The target was ubiquitin-related modifier 1 homolog.

Target sequence: MKITIELSGGLEILFNKEAKHEVELADRTVISLKDLLVYIKDNLIKERPDLFIVDGTVRPGILVLVNDCDWELLGGLDHEVQDGDVVVFISTLHGG

Starting antibody Fv, numbered sequentially along each chain: VH: QVQLVQSGAEVKKPGASVKVSCKASGYDFLIFIINWMRQAPGQGLEWMGWILPSYGVATYADKFQGRVTFTLDTSISTAYMELSRLRSDDTAVYYCARSGKSRYGGFYWGQGTLVTVSS VL: DVVMTQSPLSLPVTLGQPASISCRSSQSLVDSGGKNDLHWYLQKPGQSPQLLIYLASNRASGVPDRFSGSGSGTDFTLKISRVEAEDVGVYYCMQNFLLRPTFGQGTKLEIK

Predicted complex (target, then binder):
Amino acid sequence: MKITIELSGGLEILFNKEAKHEVELADRTVISLKDLLVYIKDNLIKERPDLFIVDGTVRPGILVLVNDCDWELLGGLDHEVQDGDVVVFISTLHGG
Amino acid sequence: QVQLVQSGAEVKKPGASVKVSCKASGYDFLIFIINWMRQAPGQGLEWMGWILPSYGVATYADKFQGRVTFTLDTSISTAYMELSRLRSDDTAVYYCARSGKSRYGGFYWGQGTLVTVSS
Amino acid sequence: DVVMTQSPLSLPVTLGQPASISCRSSQSLVDSGGKNDLHWYLQKPGQSPQLLIYLASNRASGVPDRFSGSGSGTDFTLKISRVEAEDVGVYYCMQNFLLRPTFGQGTKLEIK
């Protein structure tokens, strides 16, 4: 499956200033947000994972949108991300 | 079915402010971002920003930062756009728009609100 | 924000003839997976914009096969193989990286 990850609000700094990531997951058709966060932590983030993931979820003040929908209203960590989905992470704690 | 119904046309003088409403129905208002866009007569579309109703968090296009404010009344499923310090080149049709079923599925548009700024 | 530039801005066409519209972005729109975040919309007179082409080359549902999109990186093209009367309107290219969409100036297609 293929997923697009987009990062903004300063989060891209933790990913070596790469704001857009195309992720290909062989042998899968879906992935939970929980498992996607583990994948991002293990494979994409370059520094300070504690500023992105805390206790198996996103750090407070990070918005998560799946195809422009608020993740918490889709089921949060249990939401199953589909092939072709765009998952956006936006830090809101520091506007500048 | 998804519907976005906007407030009526307005005439303003330079230096004033305008506030356009966008009432949503046919879906859970909290779930989707609401975009604001405008189109000046004979010109193209401009994105002004969006708001996420569940958190009340807004993002603004660079051009409008400092002049535009998005607000909500979630009790009536309504989003608002206020543009301040109006000038004649702010004359445009203003739209609210919700994303479709996917990131690339287009938009559900409001009917538009004509704002005329005349000196 | 990404600047999108279209040409021509006015496009008079004889019915049944082909039309071509060019779009250029101020930065590359291709990602590491080869997808181009470039989309085409048609706004018919008195209507809201309608999606025609997404990800540079994919026709949206219900869009006739006379519409095609091509290009990569910073240069993109929309083609109409045979213009029909219903194709009149303003065509926009648009990008939507990081949920910050920007549009080209629009190309007004008219029947001459």

All structures and effects on binding described here were predicted by a model, and none was measured in the laboratory.

## Candidate 1: heavy 99 and light 98

Heavy S99->N + light L98->G scored far below the starting design, which remained the incumbent. In CDR-H3, heavy S99 had hydrogen-bonded to target D68. In CDR-L3, light L98 had packed against target E6, S8 and A19 and made a backbone hydrogen bond to E6. The candidate could not be placed reliably on the target, and the loss could not be apportioned between its edits.

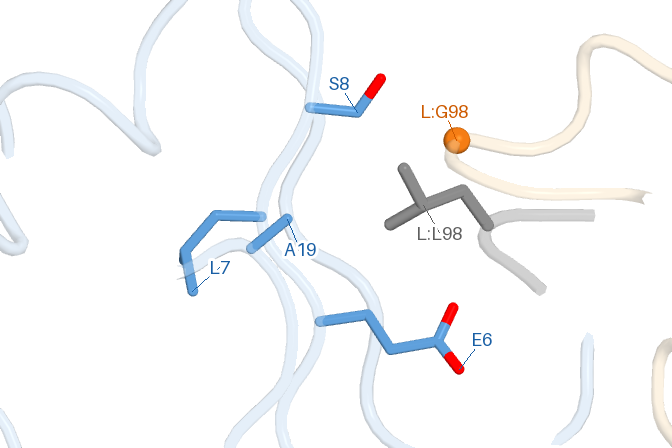
Light L98->G beside target E6, S8 and A19, with the old side chain in gray, the new residue in orange and target residues in blue. In every panel, a dashed line is a polar contact in that particular model; some don't hold up in repeat predictions, and the text doesn't count them.

## Candidate 2: heavy 103 and light 33

Heavy R103->Y + light G33->S was computed to be strongly unfavorable. Heavy R103, in CDR-H3, had formed a salt bridge with target E6 and rested on target V86, whereas light G33, in CDR-L1, only grazed target E22. Loss of the positive charge was a plausible cause, but no dependable complex emerged and the light edit may also have contributed.

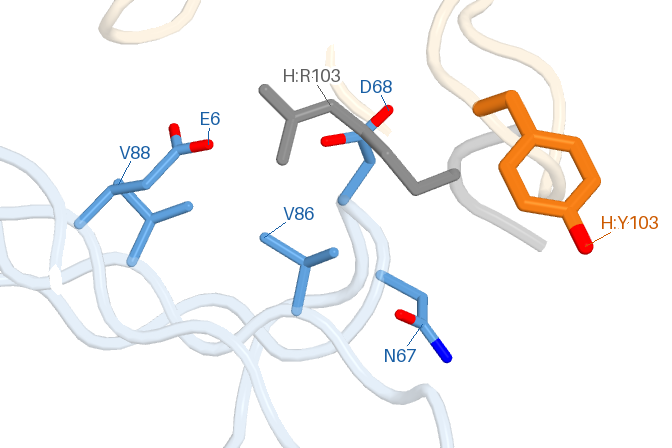
Heavy R103->Y near target E6, D68 and V86.

## Candidate 3: heavy 55 and 57

Heavy Y55->R + heavy V57->M, both in CDR-H2, ranked far higher and became the incumbent. Arginine kept the tyrosine's packing on target L63 and D70 while trading a hydrogen bond to target E72 for a salt bridge to D70. Methionine retained the valine's contact with target L63 and also reached target T92.

Elsewhere, heavy S54 gained packing on target L73, heavy R103 added a salt bridge to target D68, and light S32 hydrogen-bonded to the backbone of target E22. A cation beside an acidic loop and a longer nonpolar side chain both seemed suited to this surface, although neither edit was tested alone.

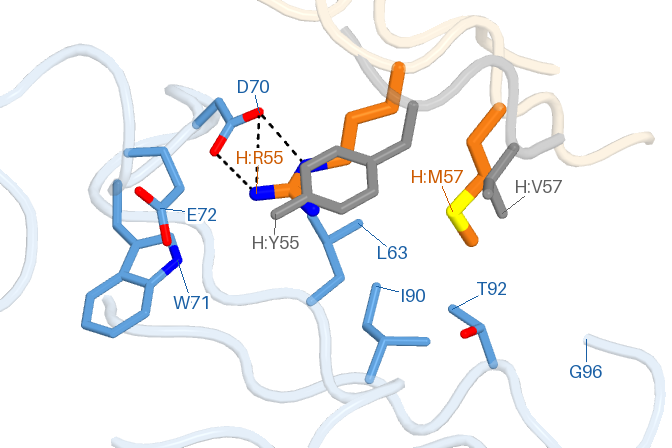
Heavy Y55->R + heavy V57->M among target L63, D70, E72 and T92.

## Candidate 4: light 98

On its own, light L98->G was predicted to be severely damaging. The leucine had lain against target E6 and S8, with its backbone bonded to E6, and the glycine variant yielded no trustworthy binding geometry. Glycine removes side-chain packing and makes a loop more flexible, and either effect could have unsettled CDR-L3.

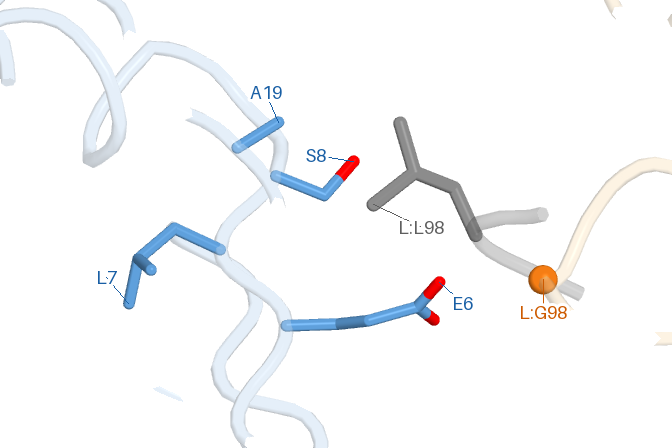
Light L98->G next to target E6, L7, S8 and A19.

## Candidate 5: heavy 31

Heavy I31->N, in CDR-H1, ranked far lower than the incumbent. Isoleucine had covered target C69 and L73 and shared a backbone hydrogen bond with target D70, but asparagine kept only the C69 contact. Target D68 also lost its backbone bond and packing with heavy I33 and its salt bridge with heavy R103. The nonpolar side chain thus appeared to help seat the whole loop against the target.

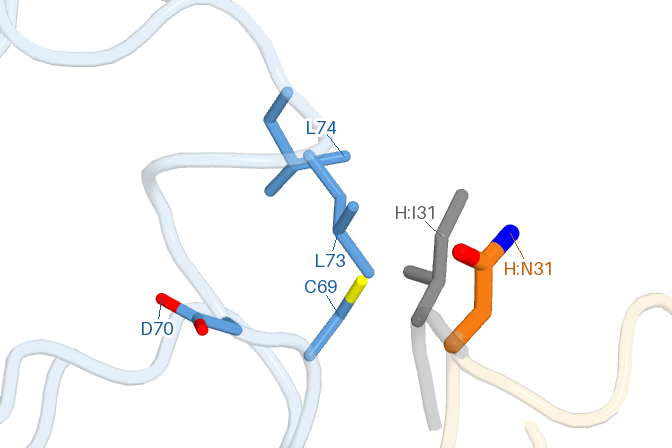
Heavy I31->N facing target C69, D70 and L73.

## Candidate 6: heavy 103

Heavy R103->K scored far below the incumbent. Arginine had bridged both target E6 and D68 while packing on target V86, and with lysine the model settled on no reliable arrangement. Since the charge was preserved, the result suggested a need for the broad guanidinium group, which can engage two carboxylates more readily than a single amine can.

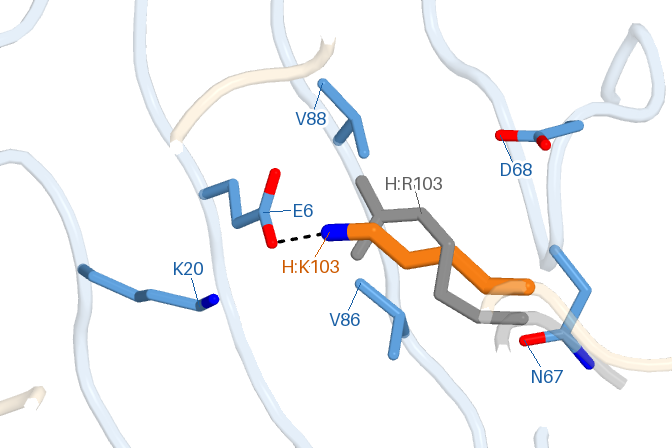
Heavy R103->K with target E6, D68 and V86.

## Candidate 7: light 99

The CDR-L3 edit light L99->K was computed to be highly unfavorable. Lysine preserved the leucine's contact with target V88 and added packing and a salt bridge with target D68. However, heavy R103 lost both of its salt bridges, hydrogen-bonding to target T4 instead, and heavy Y104 came away from target V86. The new cation probably competed with the arginine, so that one ion pair was gained at the cost of two.

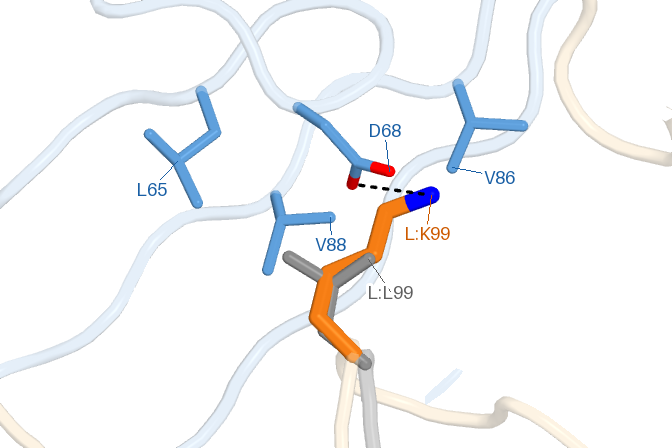
Light L99->K near target D68, V86 and V88.

## Candidate 8: heavy 103 and light 37

With heavy R103->K + light D37->A, the design ranked far lower. Lysine still touched target V86 but bridged neither target E6 nor D68. In CDR-L1, alanine removed a negative charge near target E6, along with the aspartate's salt bridge to target K20, and made no lasting contact itself. A new salt bridge from heavy R55 to target E72 did not compensate. Because the lysine edit had already been damaging alone, the effect of the alanine remained unclear.

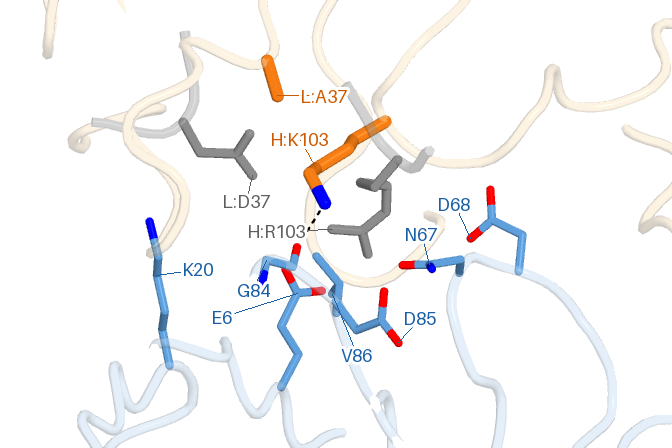
Heavy R103->K + light D37->A beside target E6, K20, D68 and V86.

## Candidate 9: heavy 99 and 103

Heavy S99->D + heavy R103->E was predicted to be very damaging. Both original residues had bonded to target D68, and the arginine to target E6 as well. No credible complex was obtained, but repulsion was a likely explanation, as the edits placed two carboxylates opposite an already acidic patch.

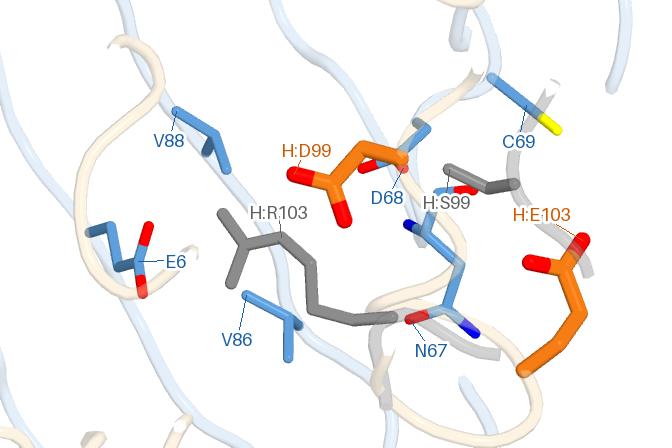
Heavy S99->D + heavy R103->E, overlaid on the incumbent's pose, near target E6, D68 and V86.

## Candidate 10: light 97

Light F97->M, in CDR-L3, scored above the incumbent and was carried forward with the two CDR-H2 edits. Phenylalanine had packed on target E6, A19 and K20, whereas methionine merely brushed E6 and K20. Neighboring light L98 shifted its packing from target S8 to A19, and heavy S54 lost contact with target L73. These contacts did not explain the gain, though a flexible side chain may have been easier to accommodate than a ring between charged residues.

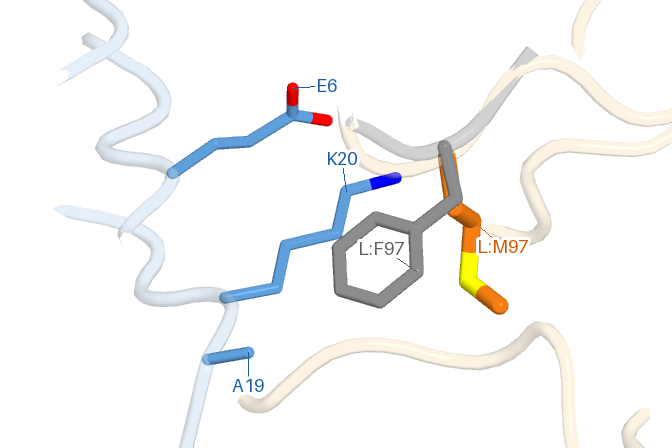
Light F97->M alongside target E6, A19 and K20.

## Candidate 11: light 32

Light S32->A ranked lower than the new incumbent. This CDR-L1 serine had hydrogen-bonded to the backbone of target E22, and alanine made no persistent contact. As the two residues differ only by a hydroxyl group, the missing bond was the simplest explanation.

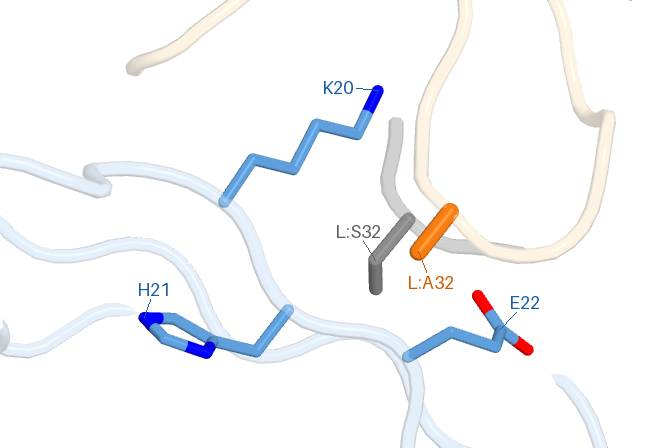
Light S32->A near target K20, H21 and E22.

## Candidate 12: light 98

Introduced next to light M97, light L98->G was computed to be strongly unfavorable. This time a complex was modelled, in which glycine kept the backbone hydrogen bond to target E6 but lost the packing on target E6 and A19. Heavy L52 also lost contact with target L65. The backbone bond therefore seemed insufficient without the leucine side chain, in keeping with the earlier glycine candidates.

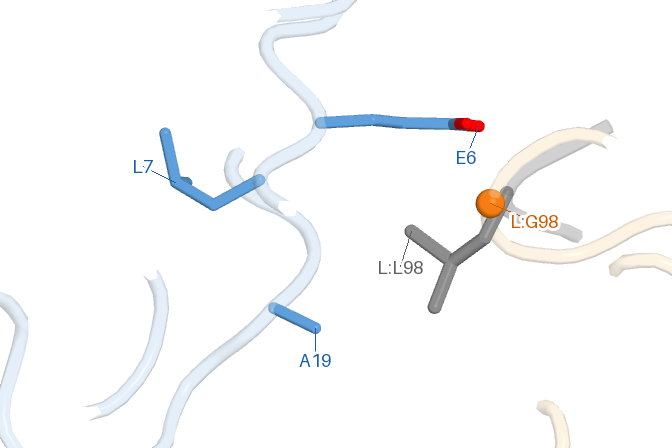
Light L98->G with target E6, L7 and A19.

## Candidate 13: light 31

Light D31->Q, in CDR-L1, scored below the incumbent. Glutamine maintained the packing on target K20 and removed a like charge from the vicinity of target E22. In addition, heavy R55 gained packing on target D70, and light M97 on target K20. The contacts offered no reason for the decline, which showed that relieving an apparent repulsion need not improve a prediction.

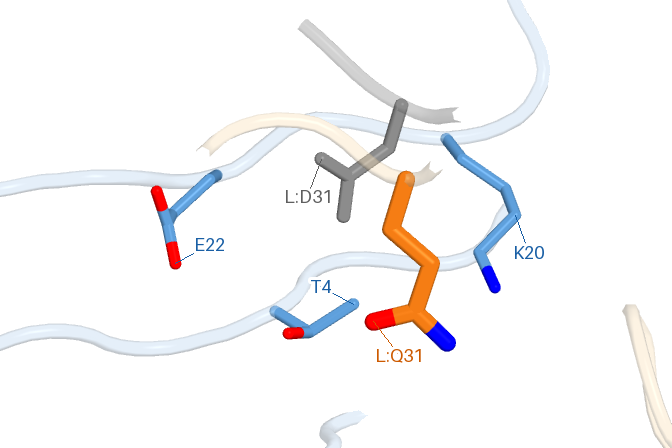
Light D31->Q among target T4, K20 and E22.

## Candidate 14: heavy 50

Heavy W50->N was predicted to be severely damaging. The CDR-H2 tryptophan had rested on I90, in a target strand, and the variant could not be positioned with confidence. A small polar amide presumably could not replace the broad nonpolar face of the indole ring.

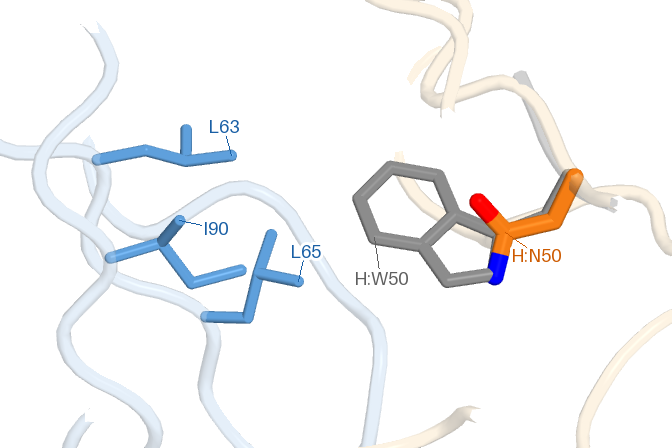
Heavy W50->N, superimposed on the incumbent's pose, beside target L63, L65 and I90.

## Candidate 15: heavy 52

Heavy L52->D, also in CDR-H2, ranked far lower. Leucine had packed against target L63, L65 and D70. Although the variant's placement was uncertain, aspartate at this site would have set a charge against two leucines and close to another carboxylate, probably incurring both desolvation and repulsion.

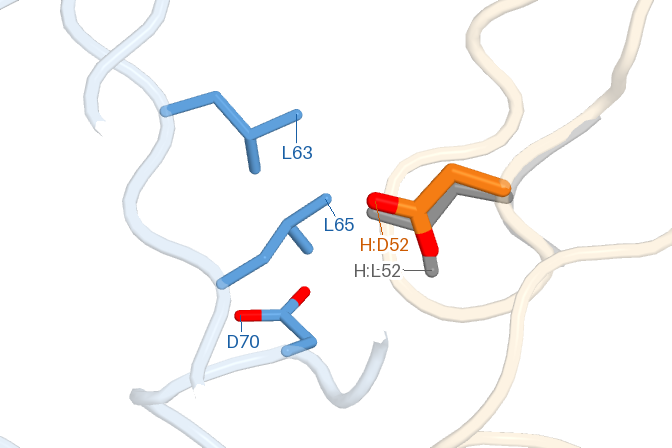
Heavy L52->D, laid onto the incumbent's pose, with target L63, L65 and D70.

## Candidate 16: heavy 99

As a single edit, heavy S99->D scored far below the incumbent. Serine had packed on and hydrogen-bonded to target D68, and the aspartate variant gave no dependable complex. Replacing a hydrogen-bond donor with a carboxylate likely turned attraction into repulsion, even with heavy R103 intact.

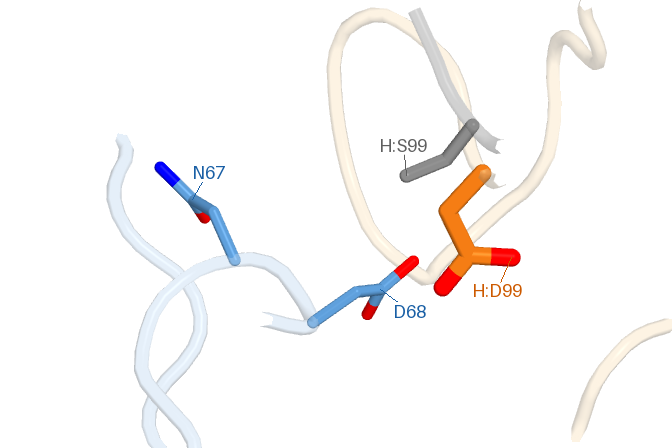
Heavy S99->D, overlaid on the incumbent's pose, next to target N67 and D68.

## Candidate 17: heavy 99 and 103

Heavy S99->T + heavy R103->G was computed to be highly unfavorable. Threonine retained a hydroxyl that might have bonded to target D68, but glycine could supply neither the salt bridges to target E6 and D68 nor the packing on target V86. No reliable structure resulted. Loss of the arginine may have been enough, so whether threonine could be tolerated stayed unresolved.

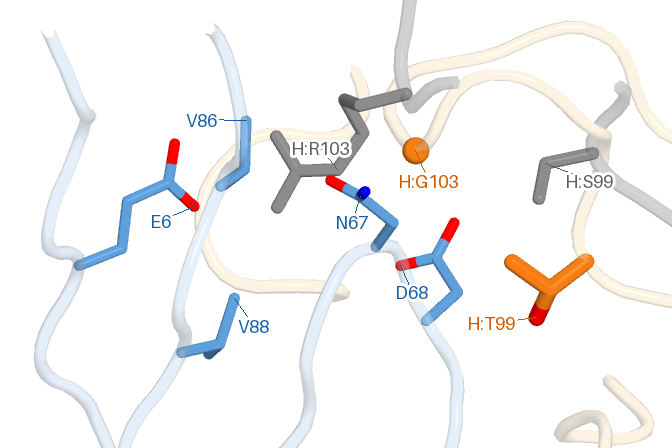
Heavy S99->T + heavy R103->G near target E6, D68 and V86.

## Candidate 18: heavy 31 and light 32

Heavy I31->F + light S32->Y ranked far lower than the incumbent. Phenylalanine kept the backbone bond to target D70 and the contact with target L73, but packed on target D70 and E72 in place of C69. Tyrosine exchanged the serine's bond to target E22 for packing on target E18 and H21 and a backbone bond to target K20. Meanwhile, heavy L52 lost its packing on target L65, and heavy S54 on target D70. The added bulk may have displaced CDR-H2, though neither ring could be singled out.

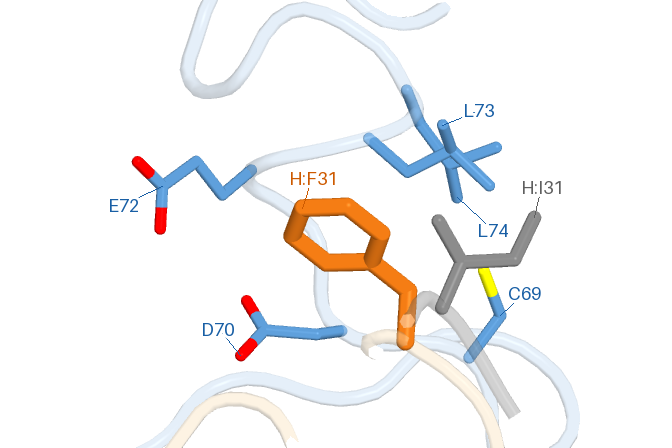
Heavy I31->F among target C69, D70, E72 and L73.

## The resulting design and the target's preferences

The best design was candidate 10, carrying heavy Y55->R + heavy V57->M + light F97->M. It ranked far higher than the starting design, and its interface was predicted with moderate confidence.

Final sequence: VH: QVQLVQSGAEVKKPGASVKVSCKASGYDFLIFIINWMRQAPGQGLEWMGWILPSRGMATYADKFQGRVTFTLDTSISTAYMELSRLRSDDTAVYYCARSGKSRYGGFYWGQGTLVTVSS VL: DVVMTQSPLSLPVTLGQPASISCRSSQSLVDSGGKNDLHWYLQKPGQSPQLLIYLASNRASGVPDRFSGSGSGTDFTLKISRVEAEDVGVYYCMQNMLLRPTFGQGTKLEIK

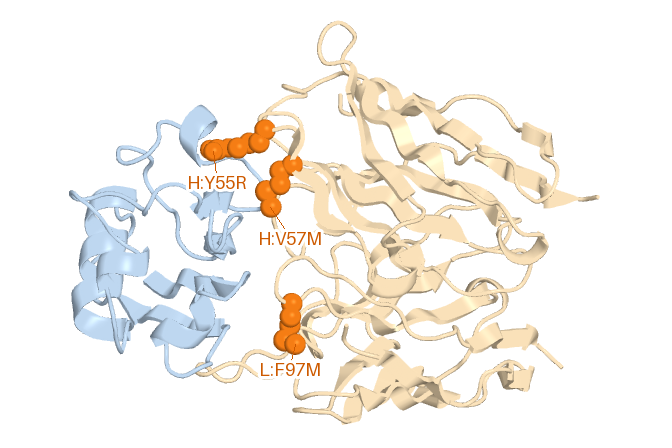
The final complex, with the target in pale blue, the binder in pale orange and side chains that differ from the start as orange spheres.

The predictions favored a binder that met the acidic target residues E6, D68 and D70 with well-placed donors and cations. These were arginine at heavy 103, for which lysine was no substitute, and a small hydroxyl side chain at heavy 99. Arginine at heavy 55 was predicted to be advantageous together with methionine at heavy 57, which lay on target L63 and T92.

Around these charges, the predictions favored nonpolar packing: heavy I31 on target C69 and L73, heavy W50 on target I90, heavy L52 on target L63 and L65, light L98 on target E6 and A19, and light L99 on target V88. Near target K20 and E22, they preferred aspartate at light 31, serine at light 32 and methionine over phenylalanine at light 97. They argued against carboxylates facing target D68 or D70, polar residues or glycine at the packing positions, and an extra cation competing with heavy R103. New contacts offered no predicted benefit when they displaced these central ones.